# Mutating a nanobody against a Rieske protein

The target is a Rieske (2Fe-2S) protein from Gemmatimonadota: MSAGDTATAADFTPVAGLRASDLADGQLLQGRHANGTALCIGRHQGALFAVKDSCPHAEFPLSEGSLYPDGELECCWHGARFACRTGKVLRGPAETDLVRFDVEERDGTIWVRRAR

The starting nanobody, numbered sequentially: QVQLVESGGGSVQAGGSLRLSCAASGNTFSIKILGWFRQAPGKEREGVAALIISTGETYYADSVKGRFTVSLDNAKNTVYLQMNSLKPEDTALYYCAAELKRPPGEPSIGRRFKYWGQGTQVTVSA

Co-folded model of the target and the binder:
Amino acid sequence: MSAGDTATAADFTPVAGLRASDLADGQLLQGRHANGTALCIGRHQGALFAVKDSCPHAEFPLSEGSLYPDGELECCWHGARFACRTGKVLRGPAETDLVRFDVEERDGTIWVRRAR
Amino acid sequence: QVQLVESGGGSVQAGGSLRLSCAASGNTFSIKILGWFRQAPGKEREGVAALIISTGETYYADSVKGRFTVSLDNAKNTVYLQMNSLKPEDTALYYCAAELKRPPGEPSIGRRFKYWGQGTQVTVSA
Repeated sequence: MSAGDTATAADFTPVAGLRASDLADGQLLQGRHANGTALCIGRHQGALFAVKDSCPHAEFPLSEGSLYPDGELECCWHGARFACRTGKVLRGPAETDLVRFDVEERDGTIWVRRAR
Repeated sequence: QVQLVESGGGSVQAGGSLRLSCAASGNTFSIKILGWFRQAPGKEREGVAALIISTGETYYADSVKGRFTVSLDNAKNTVYLQMNSLKPEDTALYYCAAELKRPPGEPSIGRRFKYWGQGTQVTVSA
């Protein structure tokens, strides 16, 4: 390759396993990152968000949890809470923030990249 | 309607083993997740082990990893919890619980694990 590494930090990849139209407001669904990682994808106040589908406390999938109207994401296993847009932990027993992804909708397809 | 019946509880000395069973009946093919929870005296109920039926993926609380194993017998609609290397702090009332498949398009609001068994007591003496 004459131009060096062709991968860029802005590289979004498409989510497998669901489309943007699959997500109603207030809904959580599991999708797949191009590298196979499970993603918890939701819609809050019309906007998509995506986090790694693993609660940092006990790895239970966040997509099986609850999304409240104020944007709090709750793991159903032990009740940890996080801000859905920032991934910040708001209530234990989890002690660390979620792995968050930037999300774009392109022609009905959901595209993600690891957030910075 | 889903009904869950636990069995296999009892008393055991520390270091021993027990195997709990949870038989599911009724509309069992609507079940997405079968799980085990426990509640010790004076403590909040906590998730111990769970199994996602469609994938076979299993999840454990840190306090039981390496000691407890959850498994499913699909033919019998029965989930098991094998508990090895038991400790006095494992003493609790153990519940089986079920999470159902969500209807398409519905918001993900409210508590999960809506169906619960009556519980089976596990007592581990020092």

The target site includes strand residues G26–L28 and S66–Y68, a helical turn at S63 and E64, and loops carrying F60, P61, C76 and W77. No measurements feature here; every structure and outcome is computed.

Each design mutates the incumbent, the best nanobody so far. In the contacts below, nanobody residues come first and their target partners follow.

## Y59M/R102I/S108A/G110E

In CDR2, Y59 rests against target E59, F60 and P61. In CDR3, R102 hydrogen-bonds to the S63–G65 backbone, S108 to G26, L28 and L67, and G110 to S66. Is this design predicted to improve on the incumbent?

Result: No, it is a large step backward.

A108 and E110 keep their backbone bonds, but I102 loses contact and M59 trades E59 for W77. Losing arginine's hydrogen bonds is one plausible cost.

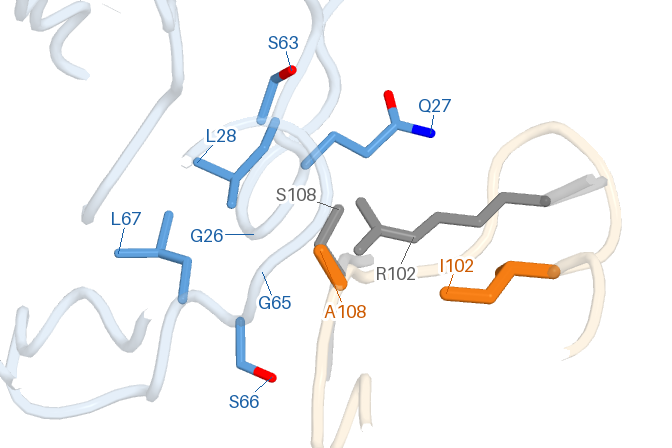
S108A and R102I near target G26–L28 and S63, with old side chains gray, new ones orange and target residues blue. The close-ups each come from a single predicted structure, whose polar contacts are dashed; only those that persist from model to model count as bonds in the text.

## S108N/I109H

S108 pairs its backbone with target G26 and L67, while I109 grazes S66 and L67. Is the predicted effect beneficial, detrimental or neutral?

Result: Neutral, so the incumbent stays.

N108 keeps the pairing and adds bonds to S63 and G65, but R102 loses its bond to E64. These may offset each other.

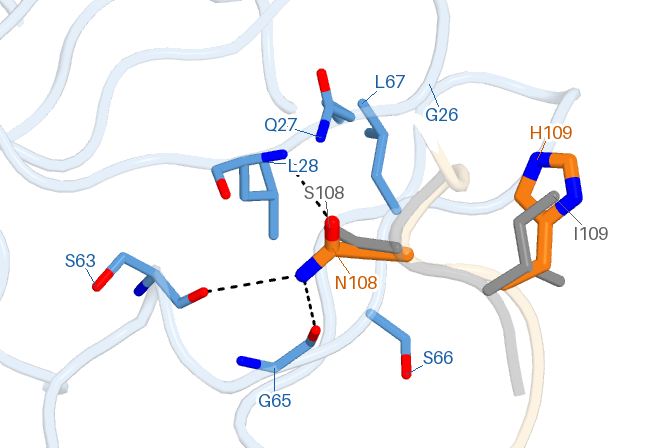
S108N and I109H beside target G26–L28 and G65–L67.

## A50V/G105Y/I109V

CDR2's A50 sits against target F60 and W77; CDR3's G105 and I109 only brush the surface. Does this raise predicted binding?

Result: It doesn't; binding is flat, and the incumbent stays.

Y105 hydrogen-bonds to D25 and lies against H44, Y68 and P69. However, the nanobody shifts and framework G47 loses its bond to H78, perhaps cancelling the gain.

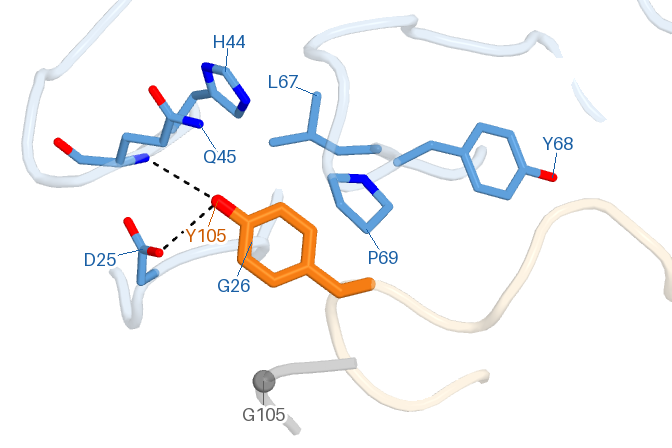
G105Y near target D25, H44 and Y68, with the old binder overlaid on the new pose.

## K32R/S108A

CDR1's K32 forms a salt bridge with target E64. S108 contacts Q27 and L28 alongside its backbone pairing. Is the predicted binder better or worse?

Result: Better, and it becomes the incumbent.

R32 keeps the bridge and also bonds to E64's backbone, as arginine's extra hydrogen-bond donors allow. A108 preserves the pairing, and CDR2's I52 settles against P61 and E64. Neither mutation can take sole credit.

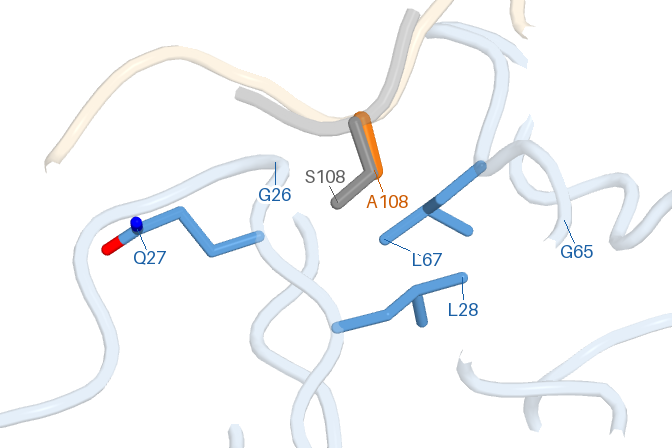
S108A beside target G26, L28 and L67.

## G105E/A108I

G105 skims target A24 and Q27, while A108 pairs with G26 and L67. Are these mutations predicted to be favourable or unfavourable?

Result: Strongly unfavourable.

E105 finds no steady partner. I108 loses the pairing and moves to S66 and Y68, while P107 and I109 lose their contacts. A bulky, branched side chain at 108 may push the loop out of register.

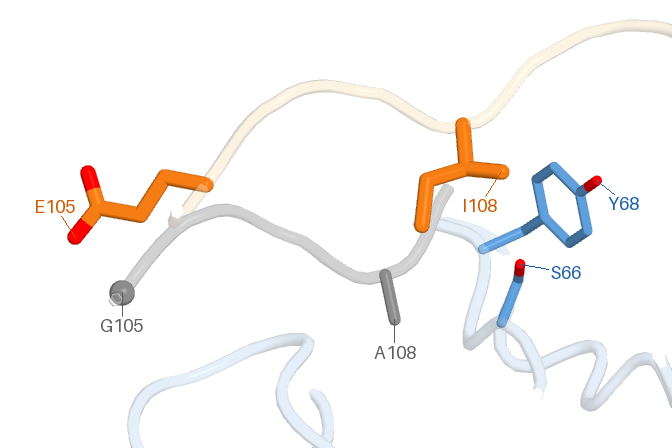
A108I and G105E with target S66 and Y68, the old binder overlaid on the new pose.

## Y59W/G105S

Y59 now touches target E59, F60, P61 and W77; G105 makes little contact. Keep or toss, going by predicted binding?

Result: Toss; it worsens sharply.

No reliable pose emerges, so contacts cannot explain the drop. Tryptophan may be too large here, but that is a guess.

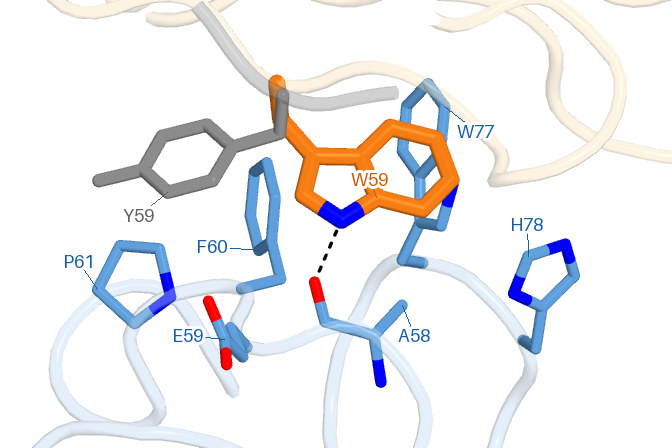
Y59W with target A58–P61, W77 and H78.

## I33Y/Y59V

CDR1's I33 leans on target F60 and E64, and Y59 covers the patch around F60. Is an improvement predicted?

Result: No, a step backward.

Y33 adds C76 and a bond to E64's backbone, but V59 no longer reaches E59 or P61. The lost coverage may outweigh those gains.

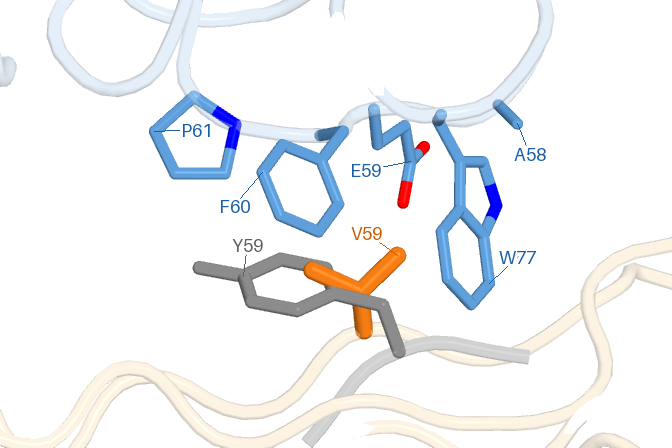
Y59V facing target F60, P61 and W77.

## E57S/E99I/R111N

CDR2's E57 and CDR3's E99 have no steady partners. R111, also in CDR3, bonds to target S63, G65 and S66. Which prediction fits: beneficial, detrimental or neutral?

Result: Beneficial, and all three mutations carry forward.

I99 meets C76, N111 retains the G65 and S66 bonds, and S57 remains unengaged. The new hydrophobic contact could help, as could removing two negative charges from a binder facing target E59 and E64.

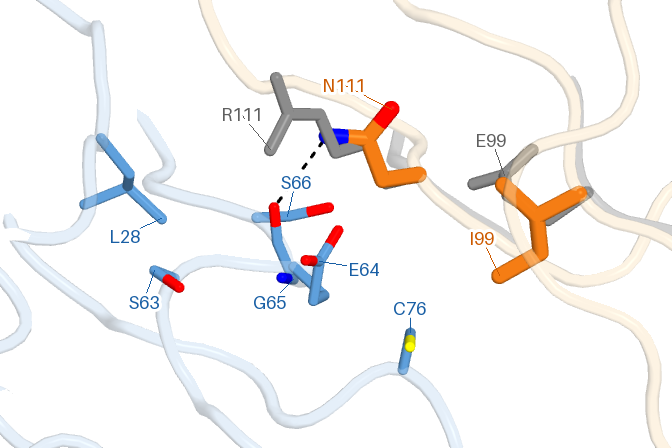
R111N and E99I near target S63–S66 and C76.

## A108N/I109V

A108 pairs with target G26 and L67, and I109 lies against Y68 and P69. Does predicted binding rise?

Result: It stays level, and the incumbent remains.

N108 gains a bond to L28, while V109 loses P69 and R102 releases S63. The backbone pairing survives, which may be what matters most at 108.

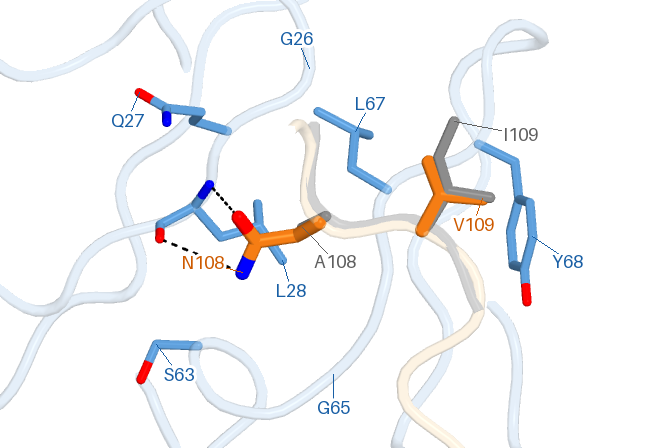
A108N and I109V near target G26–L28, L67 and Y68.

## I53T/G110N/N111R/K114Q

CDR2's I53 and CDR3's K114 lack steady contacts. G110 and N111 bond through their backbones to target S66, and N111 also holds G65. Should we expect a better or a worse binder?

Result: A better one, which becomes the incumbent.

The restored R111 now forms a salt bridge with E64 and bonds to its backbone. N110 keeps S66; T53 and Q114 stay unengaged. The bridge is the likeliest contributor, though this design does not isolate it.

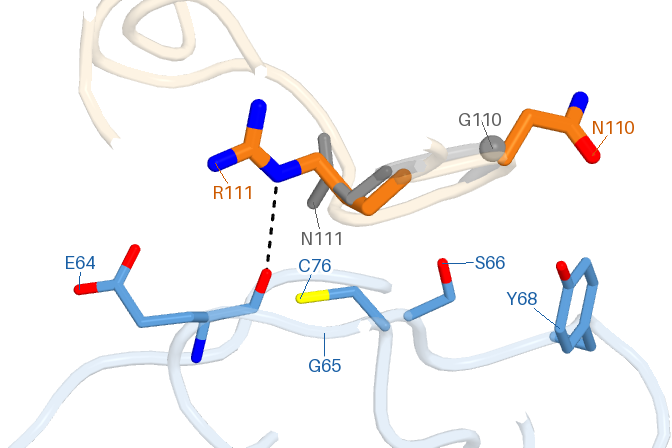
N111R and G110N beside target E64–S66.

## T53I/I99E/P107D/N110G

T53 has no partner, I99 touches target C76, CDR3's P107 rests on G26, and N110 bonds to S66. Is the forecast favourable or unfavourable?

Result: Very unfavourable.

E99 leaves C76, D107 and G110 keep only glancing contacts, and R111 loses its E64 bridge. Removing proline and adding glycine may loosen the loop, while the new acids may be repelled by target D25 and E64.

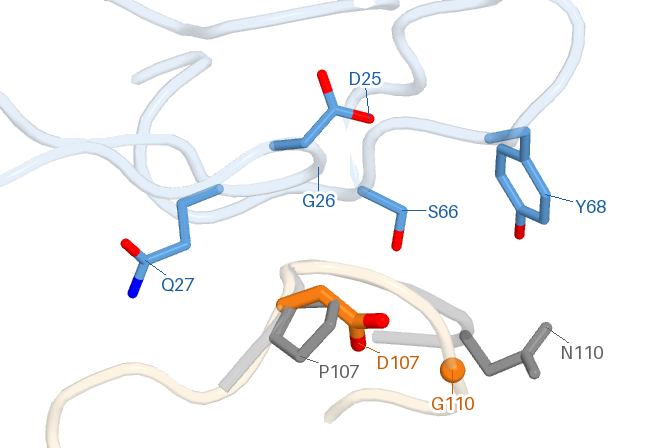
N110G and P107D near target D25–Q27 and S66.

## I33P/Y59G

I33 and Y59 both press on target F60, among other neighbours. On predicted binding, keep or toss?

Result: Toss; the decline is large.

P33 retains only E64, G59 hardly reaches the target, and I52 also leaves F60. Stripping the hydrophobic cover from that ring probably explains much of the loss.

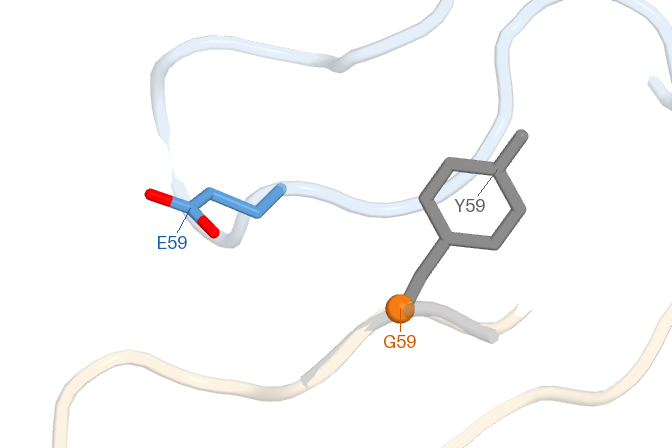
Y59G near target E59, with the old binder overlaid on the new pose.

## Y59M/G105K/E106Y/I109S

Y59 spans the target's F60 patch. In CDR3, G105's backbone bonds to Q27, E106 brushes Q27, and I109 touches Y68 and P69. Is this predicted to beat the incumbent?

Result: No, it falls far behind.

Y106 makes broad new contacts around D25 and Y68, but the pose shifts. A108 loses its G26 bond, K105 and S109 largely disengage, and M59 keeps only F60 and P61. The new patch apparently cannot repay these losses.

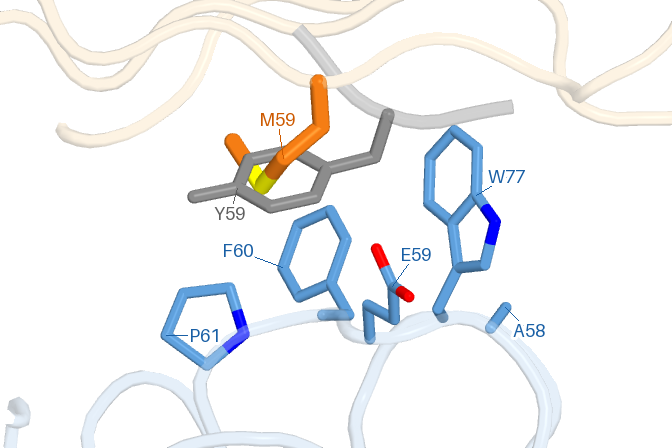
Y59M with target A58–P61 and W77.

## R102N/G105F/N110H/F113M

R102 bonds to the backbone of target L28 and S63, G105 to Q27, and N110 to S66. CDR3's F113 sits against W77. Beneficial, detrimental or neutral in the prediction?

Result: Heavily detrimental.

H110 adds Y68 and M113 still touches W77, but N102 and F105 lose their hydrogen bonds. Asparagine is polar, yet probably too short to stand in for arginine.

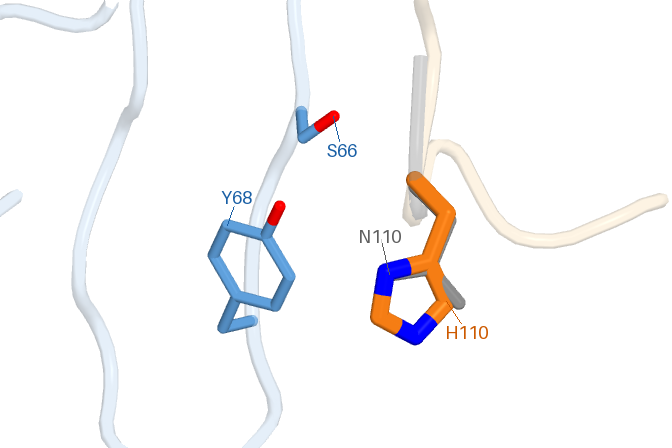
N110H beside target S66 and Y68.

## Y59V/R102L/G105D

Y59 covers the target's F60 patch, R102 holds L28 and S63, and G105 holds Q27. Is binding expected to increase?

Result: No, it is predicted to fall.

V59 touches only F60, L102 has no steady partner, and D105 loses the Q27 bond. Any of these could contribute.

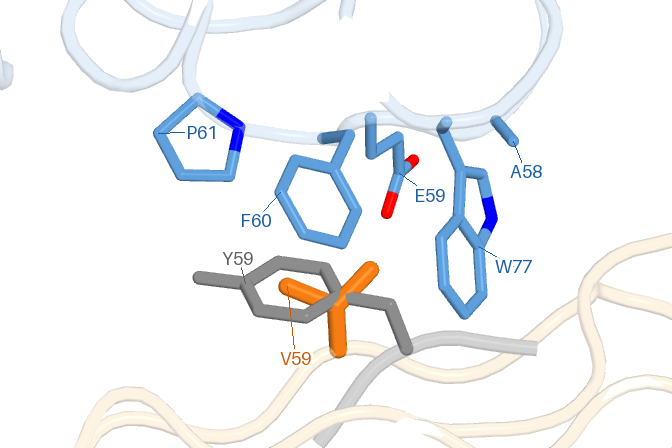
Y59V with target A58–P61 and W77.

## Y59F/P107T/R111L

Y59 lies across the target's F60 patch, P107 meets G26, and R111 bridges to E64. Does the prediction show a better or a worse binder?

Result: A much worse one.

F59 and T107 preserve their predecessors' contacts, and L111 keeps G65 and S66 but loses E64. The missing bridge is a suspect, though N111 also lacked it in an earlier incumbent. Tyrosine's hydroxyl or proline's rigidity may matter too.

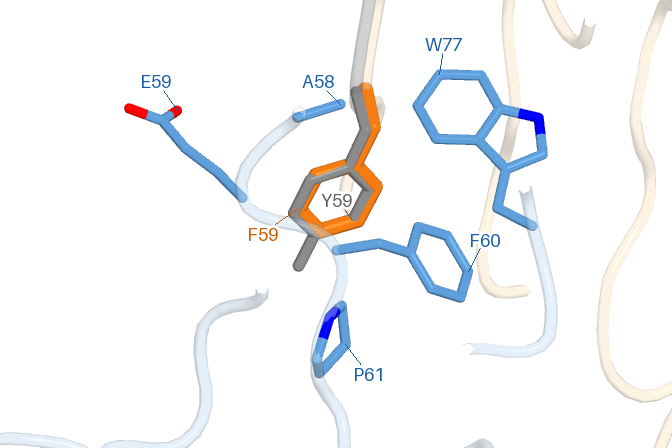
Y59F against target E59–P61 and W77.

## I33V/R111P/F113L

I33 contacts target F60 and E64, R111 grips E64–S66, and F113 meets W77. Favourable or unfavourable for modelled binding?

Result: Unfavourable, by a wide margin.

V33 loses E64, P111 and L113 disengage, and N110 loses S66. Proline lacks a backbone NH and may distort this stretch of CDR3.

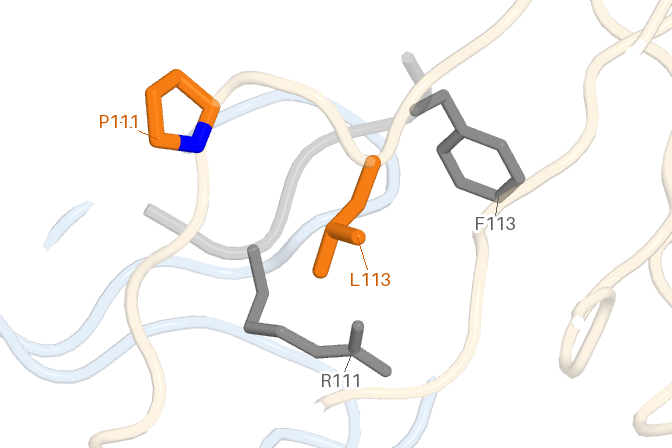
R111P and F113L, with the old binder overlaid on the new pose and no target residue close enough to draw.

## G105S/R111K/F113L

G105 bonds to target Q27, R111 to E64 and S66, and F113 rests on W77. Keep or toss, as predicted?

Result: Toss; it drops steeply.

S105 loses its bond, L113 again misses W77, and K111 merely grazes S66. Positive charge alone seems insufficient at 111, although the other mutations cloud that reading.

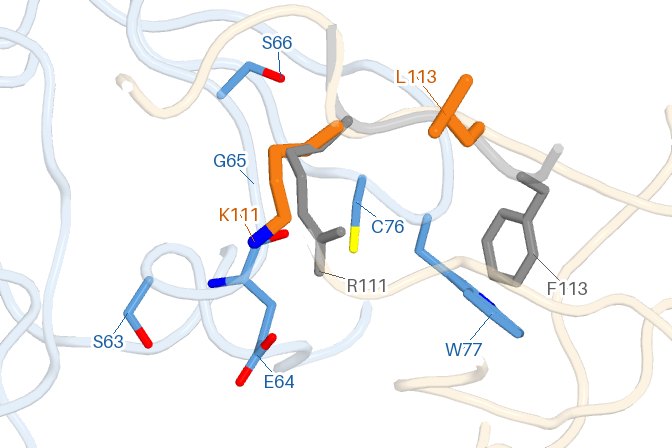
R111K and F113L near target S63–S66, C76 and W77.

## What this target wants

The best design is the incumbent formed by I53T/G110N/N111R/K114Q: QVQLVESGGGSVQAGGSLRLSCAASGNTFSIRILGWFRQAPGKEREGVAALITSTGSTYYADSVKGRFTVSLDNAKNTVYLQMNSLKPEDTALYYCAAILKRPPGEPAINRRFQYWGQGTQVTVSA

It differs from the start by K32R/I53T/E57S/E99I/S108A/G110N/K114Q and is predicted to bind far better, with a confidently modelled interface.

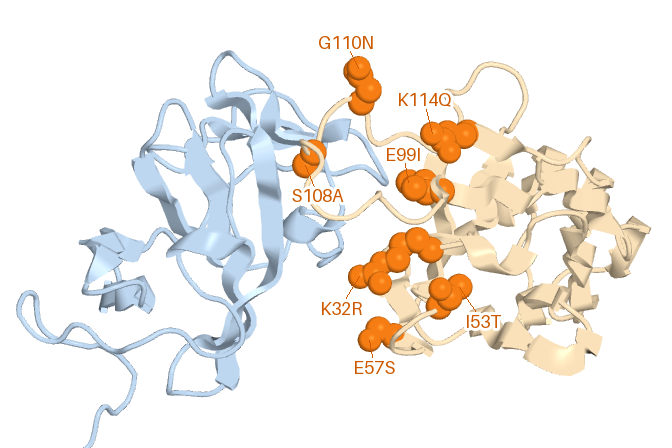
The final complex, with the target pale blue, the nanobody pale orange and side chains changed from the start as orange spheres.

The predictions favor hydrophobic cover over target F60, P61, C76 and W77, supplied by nanobody I33, F37, A50, I52, Y59, I99 and F113. They favor arginines at 32 and 111 to pair with target E64, and another at 102 to reach the target backbone. They also favor a CDR3 that follows the target's strands, with G105, P107, a compact residue such as alanine or asparagine at 108, and backbone bonds from 110 and 111 to target S66.

The changes to avoid are those that accompanied predicted losses: replacing Y59 or R102, isoleucine at 108, added acids in CDR3, and leucine, proline or lysine at 111. Every design combined mutations, so these preferences remain inferences.